# Nanobody mutations against a bacterial methyltransferase

The target is a bacterial methylated-DNA--[protein]-cysteine S-methyltransferase.

Target sequence: MRQKLTPFQKAVYAATMEIPLGETRSYAWIARRIGSPKSSRAVGNALNKNPYAPFVPCHRVISSDGSLGGFRGGLVKKLRLLKQERKFSRAKKSMVVSR

Starting nanobody, numbered sequentially along the chain: QVQLQESGGGLVQPGSSLRLSCAASGFTFDPDMEHWVRQAPGKGPEWVSIIIPILGLTNYATSVKGRFSISRDNPSKTLYLQMNSLRPEDSAVYYCARSRPGSNVYYYGNLDFDYRGQGTQVTVSS

Backbone model:
Amino acid sequence: MRQKLTPFQKAVYAATMEIPLGETRSYAWIARRIGSPKSSRAVGNALNKNPYAPFVPCHRVISSDGSLGGFRGGLVKKLRLLKQERKFSRAKKSMVVSR
Amino acid sequence: QVQLQESGGGLVQPGSSLRLSCAASGFTFDPDMEHWVRQAPGKGPEWVSIIIPILGLTNYATSVKGRFSISRDNPSKTLYLQMNSLRPEDSAVYYCARSRPGSNVYYYGNLDFDYRGQGTQVTVSS
């Protein structure tokens, strides 16, 4: 049975896919990006139900105060994913050689 | 049974473009996620791109973003990968793959897809 997605869920997942590897955005940023600036709690609920992880990278969405917020796979996994992405992003930047 | 067959590979010079196709046949379920994955000789598989048809959205590995474009023709269920500005490091066997929501999930080089084709060779060489 194919999973049914609401228009709100689709908008949240689309905005989340815009977040580059090695970066994070807040739940409030997602809410503003989708035109529903008061919807940060609902954004969190939609991301908790994300069936497309990690390709829709819900682990890149954190609280505006910098804390991890929630994560369906647990906060230890969220932190590990973010650390790996920062490490990869820094390694890629250091590999840029000017000639 | 779902069968996936890639085509459109070849030997090209750096800076060239290629368009890969993936035909699906057999068992008729609609996967929620369709992927391109590549594997160079002596390396593990590398995820390249995804399309999520129900969302109409795509994503790419950082190494190909801005150069590659994934698309799907919904009536024929054919998946495409348009590869522009090809580089020698893009040389690999390219596979299309399908996965279901909530199935075993790839991250950082462990690719466990429900279905994968036999691949098409892309070689970028001067």

All structures and binding changes here are computational predictions, not experimental observations.

## 1. P31D and Y106T

Problem: What happens when the starting nanobody takes P31D in CDR1 and Y106T in CDR3?

Solution: Predicted affinity increases, and this mutant becomes the baseline. Tyr106 lies against target Phe55, whereas the smaller Thr106 rests on neighboring Pro54. Position 31 has no lasting contact before or after. A better CDR3 fit is plausible, but the two mutations' effects cannot be separated.

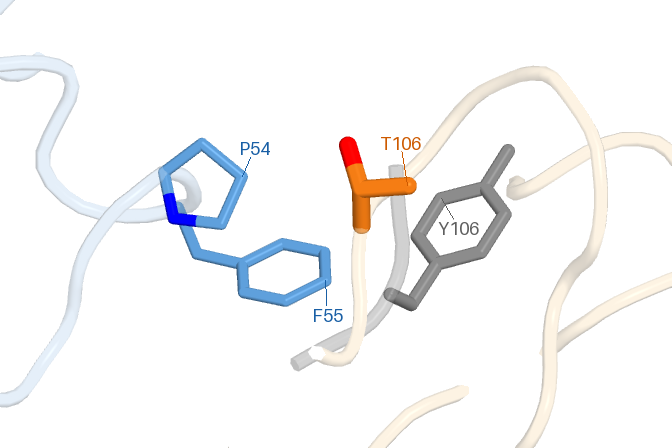
Y106T beside target Pro54 and Phe55, with the old side chain gray, the new one orange and target residues blue. Here and below, any dashes link polar atoms that lie close in one sampled model; some don't hold up in repeat predictions, and the text doesn't count them.

## 2. D30E

Problem: Does lengthening an acidic CDR1 side chain with D30E matter?

Solution: Predicted affinity is about the same, so the baseline stays. Asp30 only grazes target Arg2, and Glu30 finds no steady partner. Despite the opposite charges, this pairing seems to contribute little.

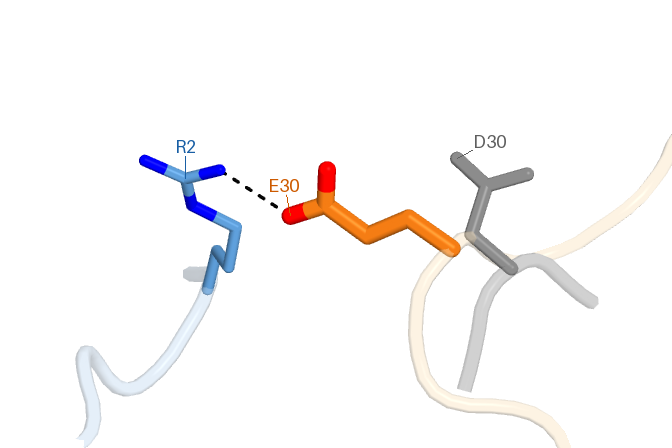
D30E with target Arg2.

## 3. V105F

Problem: How does V105F, which adds an aromatic ring to CDR3, fare?

Solution: It decreases predicted affinity and is dropped. Both side chains meet target Phe55, but nanobody Thr106 loses target Pro54, and nanobody Tyr107 loses its Phe55 contact and its hydrogen bond to target Arg60. The ring probably displaces its neighbors in the loop.

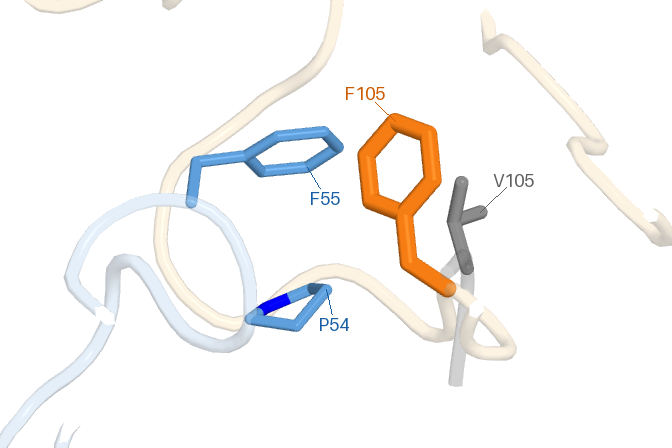
V105F with target Pro54 and Phe55.

## 4. M33P and L55M

Problem: What follows from combining M33P in CDR1 with L55M in CDR2?

Solution: Predicted affinity decreases, and neither is kept. Met33 reaches target Tyr52 and Phe55, while Pro33 reaches only Tyr52. Met55 retains leucine's contacts with target Leu5, Lys10, Tyr13 and Tyr52. Lost packing on Phe55 may outweigh a new salt bridge from nanobody Asp32 to target Arg2, although either mutation could be responsible.

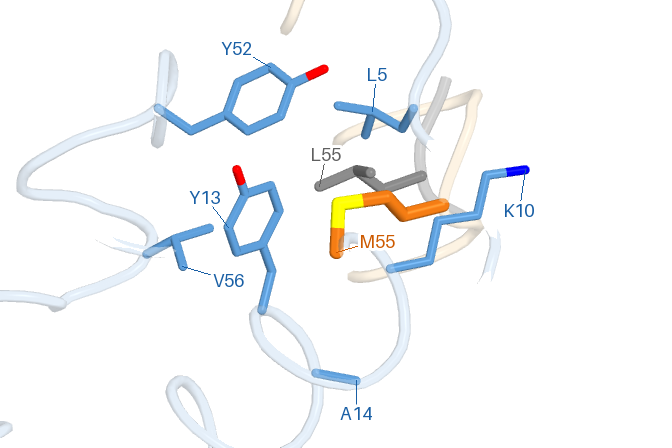
L55M among target Leu5, Lys10, Tyr13 and Tyr52.

## 5. I54W and L57V

Problem: In CDR2, I54W enlarges one side chain and L57V shortens another. What is the result?

Solution: Predicted affinity decreases sharply, so the baseline stands. There, Ile54 touches target Tyr52, and Leu57 covers Ala14 and Met17 on a target helix. The mutant cannot be placed reliably on the target, leaving no new contacts to explain the loss. Crowding by tryptophan is only a possibility.

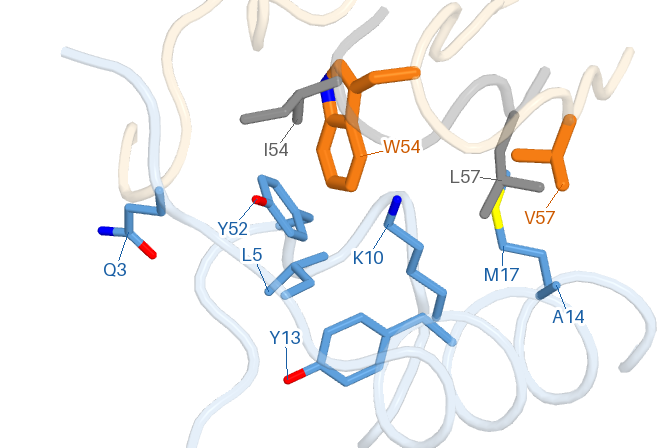
I54W and L57V with target residues including Ala14, Met17 and Tyr52.

## 6. T106I

Problem: What does T106I do by making this CDR3 position more hydrophobic?

Solution: The mutation decreases predicted affinity, and Thr106 stays. Isoleucine touches target Phe55 as well as Pro54, but the nanobody shifts. Its Tyr107 moves onto target Lys77, giving up Phe55 and hydrogen bonds to Arg60 and Glu85. The local gain appears to cost more elsewhere.

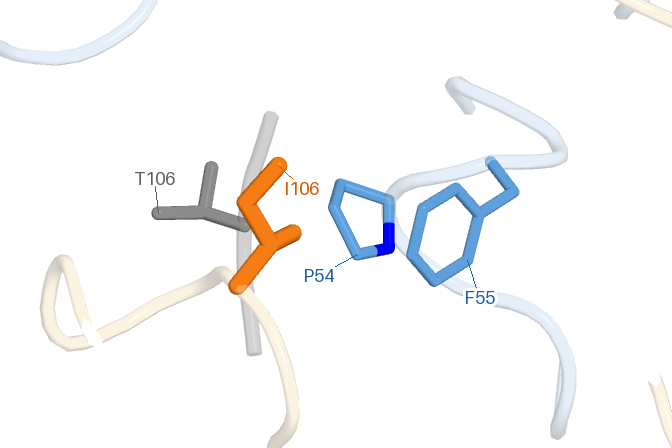
T106I with target Pro54 and Phe55.

## 7. L57W

Problem: How does the baseline respond to a large ring in CDR2, through L57W?

Solution: Predicted affinity hardly changes, and Leu57 is retained. Tryptophan trades target Ala14 and Met17 for Lys10, Tyr13, Tyr52 and Val56. Meanwhile, nanobody Ile54 and Leu55 lose target Tyr52 and Tyr13, respectively, and nanobody Asn59 gains a hydrogen bond to the target's Phe55 backbone. Gains and losses seem to cancel.

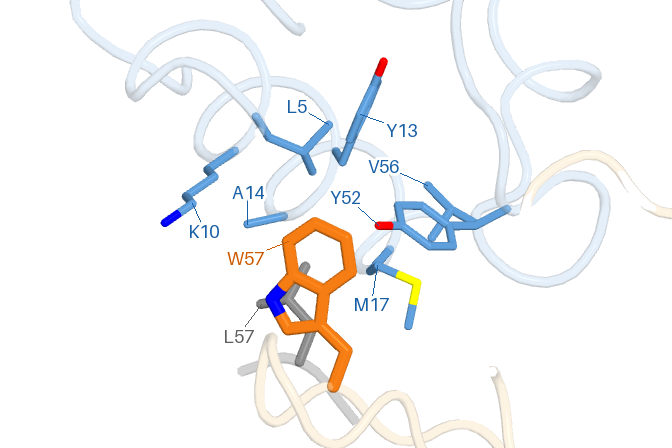
L57W with target Lys10, Tyr13, Ala14, Met17, Tyr52 and Val56.

## 8. M33Y

Problem: What is the effect of M33Y in CDR1?

Solution: A large decrease in predicted affinity rules this mutant out. Flexible Met33 fits against target Tyr52 and Phe55, but Tyr33 yields no trustworthy bound arrangement. A rigid ring may not fit where methionine can bend, though there are no reliable contacts to confirm this.

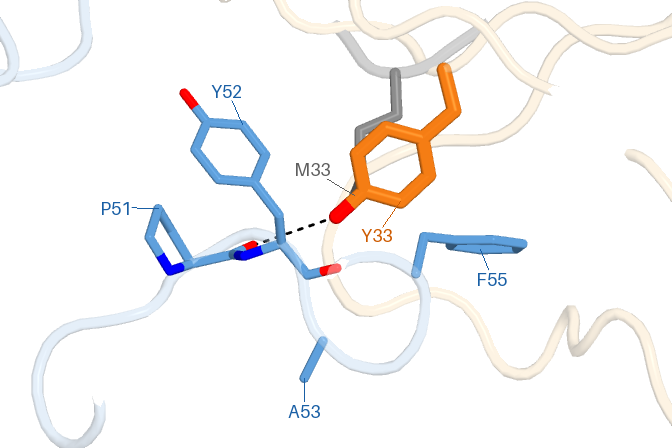
M33Y with target Pro51, Tyr52, Ala53 and Phe55.

## 9. D31G and Y107P

Problem: How do D31G in CDR1 and Y107P in CDR3 perform together?

Solution: They increase predicted affinity, and both enter the baseline. Tyr107 contacts target Leu21, Pro54 and Phe55 and hydrogen bonds to Arg60 and Glu85, while Pro107 keeps only Phe55. However, nanobody Tyr108 gains target Phe88, and Gly31 brushes target Tyr52 where aspartate has no steady contact. Proline may stiffen CDR3 in a useful shape, but its share of the gain is unknown.

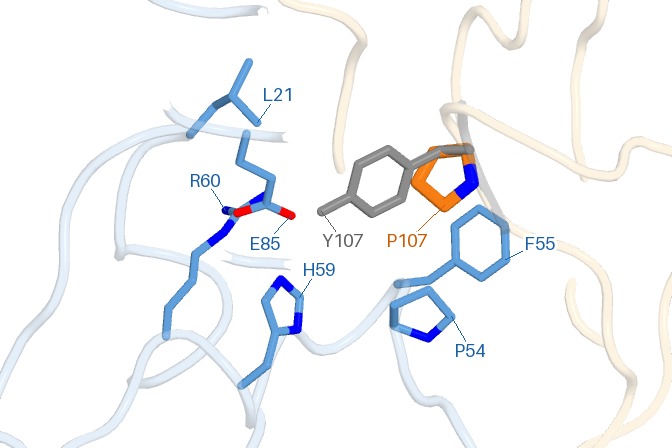
Y107P with target Leu21, Pro54, Phe55, Arg60 and Glu85.

## 10. I54D and Y108G

Problem: What comes of pairing I54D in CDR2 with Y108G in CDR3?

Solution: Predicted affinity decreases, and the pair is discarded. Position 54 skims target Lys10 and Tyr52 with either side chain. Glycine, lacking a side chain, forfeits Tyr108's packing against target Leu21 and Phe88. That lost hydrophobic contact is a possible cause, which this mutant alone cannot establish.

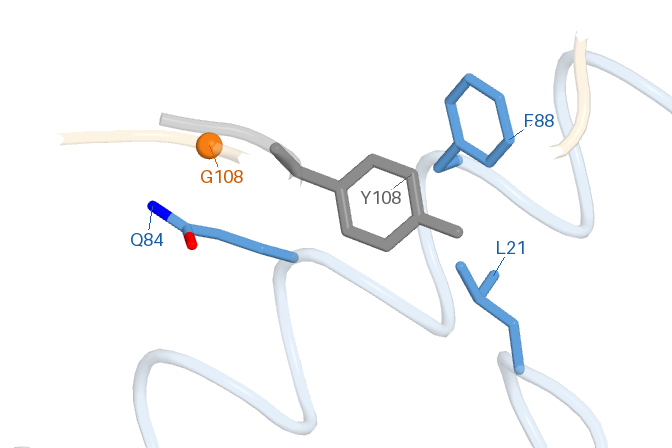
Y108G with target Leu21, Gln84 and Phe88.

## 11. N59P and G102R

Problem: Where do N59P in CDR2 and G102R in CDR3 leave predicted affinity?

Solution: It stays roughly level, so neither is adopted. Pro59 loses asparagine's contact with target Met17. Arg102 preserves glycine's backbone hydrogen bond to target Pro51 and adds packing there, but brings a positive charge near target Arg72. Nanobody Pro101 and Tyr108 also lose target Pro51 and Phe88, respectively. These changes may offset one another.

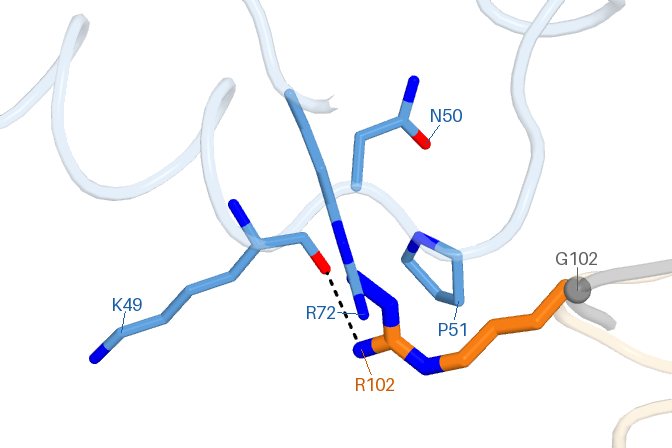
G102R with target Lys49, Asn50, Pro51 and Arg72.

## 12. I54D

Problem: What does I54D do by itself?

Solution: Predicted affinity is essentially unchanged, and Ile54 remains. Both residues make only glancing contact with target Lys10 and Tyr52, so the charge can probably stay exposed to water. This points to Y108G as the source of the loss in mutant 10.

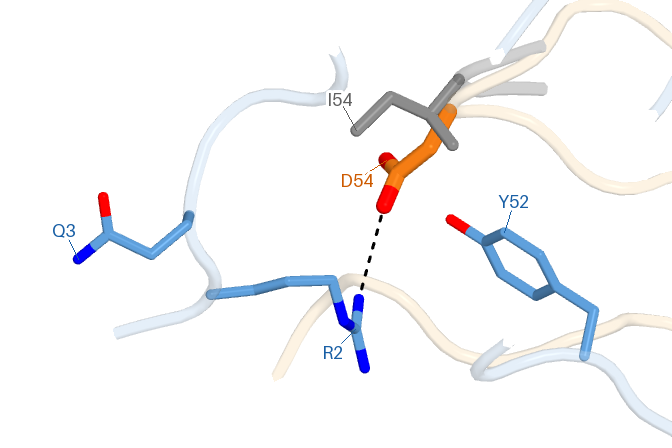
I54D with target Arg2, Gln3 and Tyr52.

## 13. V105K and P107W

Problem: V105K adds charge to CDR3, and P107W adds bulk. How does the mutant compare?

Solution: Its predicted affinity decreases, leaving the baseline in place. Val105 and Pro107 both press on target Phe55. Lys105 has no stable partner, and Trp107 lies against target Ala53, Phe71 and Lys77 instead. Nanobody Thr106 moves from target Pro54 to Phe55, and nanobody Tyr108 loses target Phe88. Together, the mutations seem to disrupt the loop's close fit.

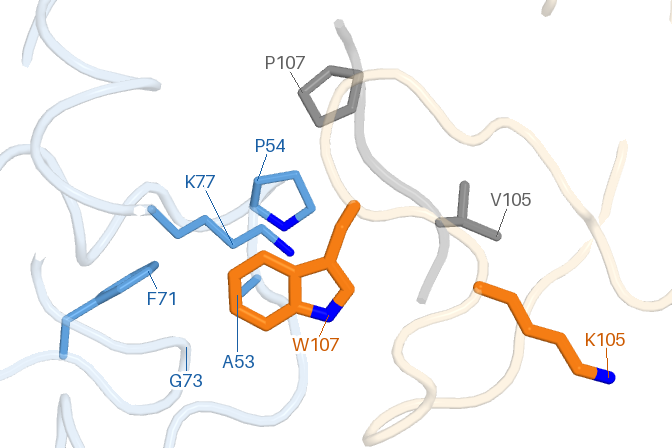
P107W and V105K with target Ala53, Pro54, Phe71 and Lys77, the old nanobody overlaid on the new pose.

## 14. Y108L

Problem: What happens when Y108L swaps an aromatic CDR3 side chain for an aliphatic one?

Solution: An increase in predicted affinity makes this the new baseline. Leu108 keeps tyrosine's contacts with target Leu21 and Phe88 and adds Gln84 and Glu85. Nanobody Asn59 also gains a hydrogen bond to the target's Met17 backbone. Leucine probably nestles into this patch more closely than a long, flat tyrosine, while supplying the nonpolar surface glycine lacks.

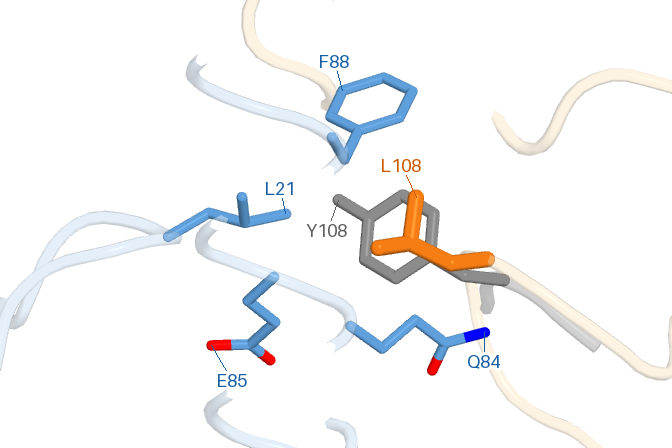
Y108L with target Leu21, Gln84, Glu85 and Phe88.

## 15. I50T and G102R

Problem: How does G102R fare alongside I50T in CDR2?

Solution: Predicted affinity decreases steeply, and neither carries forward. Thr50 still touches target Phe55, but is smaller and more polar than isoleucine. Arg102 again keeps the backbone bond to target Pro51 while approaching Arg72, and nanobody Asn59 loses its hydrogen bond to target Met17. Mutant 11 tolerates G102R, which casts suspicion on I50T, but both its baseline and its partner mutation differ.

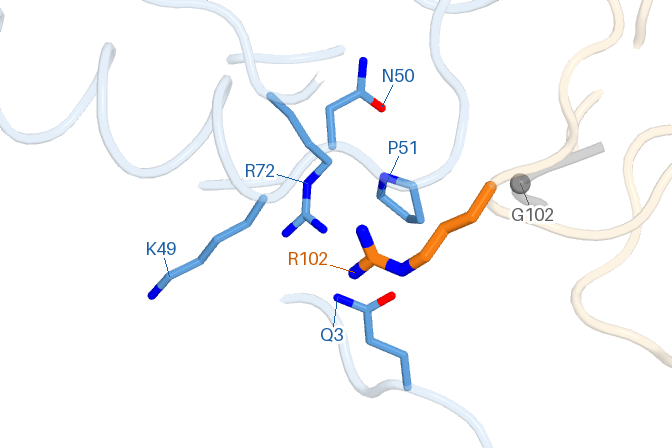
G102R with target Gln3, Lys49, Asn50, Pro51 and Arg72.

## 16. V105Y and L108Y

Problem: What results from placing two tyrosines in CDR3 with V105Y and L108Y?

Solution: The pair greatly decreases predicted affinity and is set aside. Val105 sits against target Phe55, whereas Tyr105 merely grazes it and Pro54. Tyr108 gains a hydrogen bond to target Glu85 but loses Gln84. Reversing mutant 14 likely explains part of the decrease, and mutant 3 suggests that a ring at nanobody position 105 adds to it.

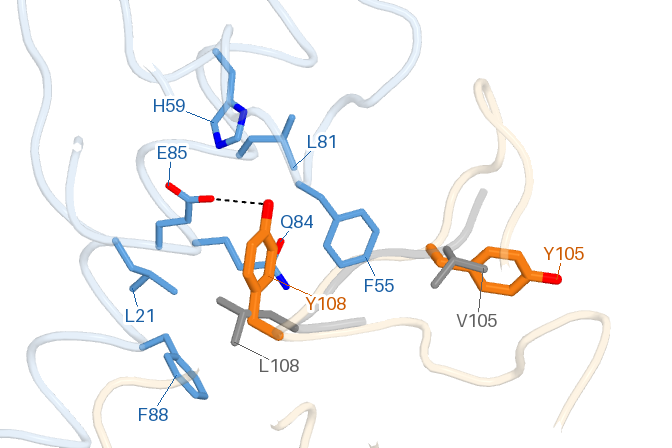
L108Y and V105Y with target Leu21, Phe55, Gln84, Glu85 and Phe88.

## 17. L57T

Problem: What is the effect of a smaller, more polar CDR2 residue, through L57T?

Solution: Predicted affinity increases, and the mutation is kept. Like leucine, Thr57 lies on target Ala14 and Met17, while nanobody Ile54 gains target Leu5. The shorter side chain may let CDR2 settle more comfortably, although the nearly unchanged contacts do not fully explain the gain.

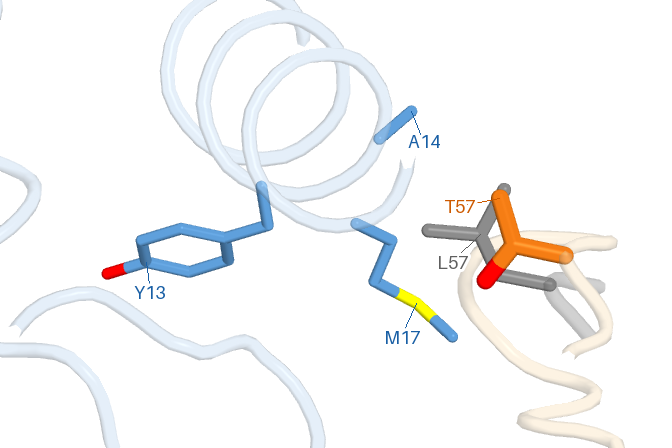
L57T with target Tyr13, Ala14 and Met17.

## What this target wants from a binder

Mutant 17 is the best overall. It differs from the start by P31G, L57T, Y106T, Y107P and Y108L, with a large increase in predicted affinity and a confidently modelled interface.

Final sequence: QVQLQESGGGLVQPGSSLRLSCAASGFTFDGDMEHWVRQAPGKGPEWVSIIIPILGTTNYATSVKGRFSISRDNPSKTLYLQMNSLRPEDSAVYYCARSRPGSNVTPLGNLDFDYRGQGTQVTVSS

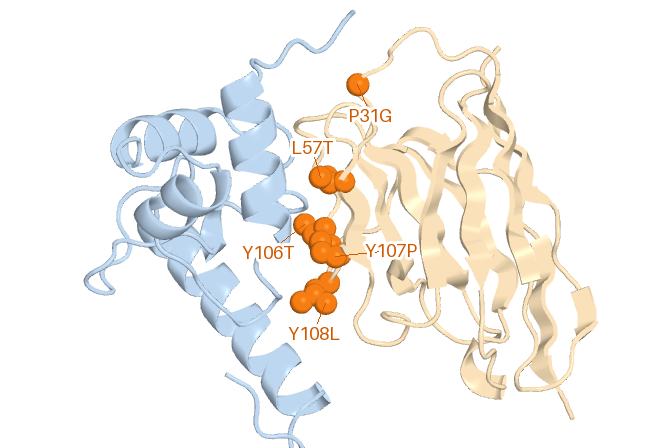
The final complex, with the target pale blue, the nanobody pale orange and side chains that differ from the start as orange spheres.

The predictions favor close, largely nonpolar packing around the target loop from Pro51 to Phe55. Nanobody Met33, His35, Trp47, Ile50, Val105 and Pro107 surround target Phe55, while nanobody Met33, Ile52, Ile54 and Pro101 meet target Tyr52. The nanobody's Gly102 adds a backbone hydrogen bond to target Pro51. The preferred nanobody residues are flexible methionine at 33, compact valine at 105 and threonine at 106. Isoleucine at 50 and proline at 107 also look favorable, on the evidence of paired mutations only.

On either side, the predictions favor a medium aliphatic residue at 108, against target Leu21, Gln84 and Phe88, and threonine at 57, against target Ala14 and Met17. Nanobody Leu55 covers Lys10 and Tyr13 on the target's helix, while nanobody positions 30 and 54 tolerate acidic residues.

The predictions disfavor aromatic rings at nanobody positions 33 and 105, isoleucine at 106 and removal of the side chain at 108. An extra contact or hydrogen bond seems to matter less than preserving the fit of the surrounding loop.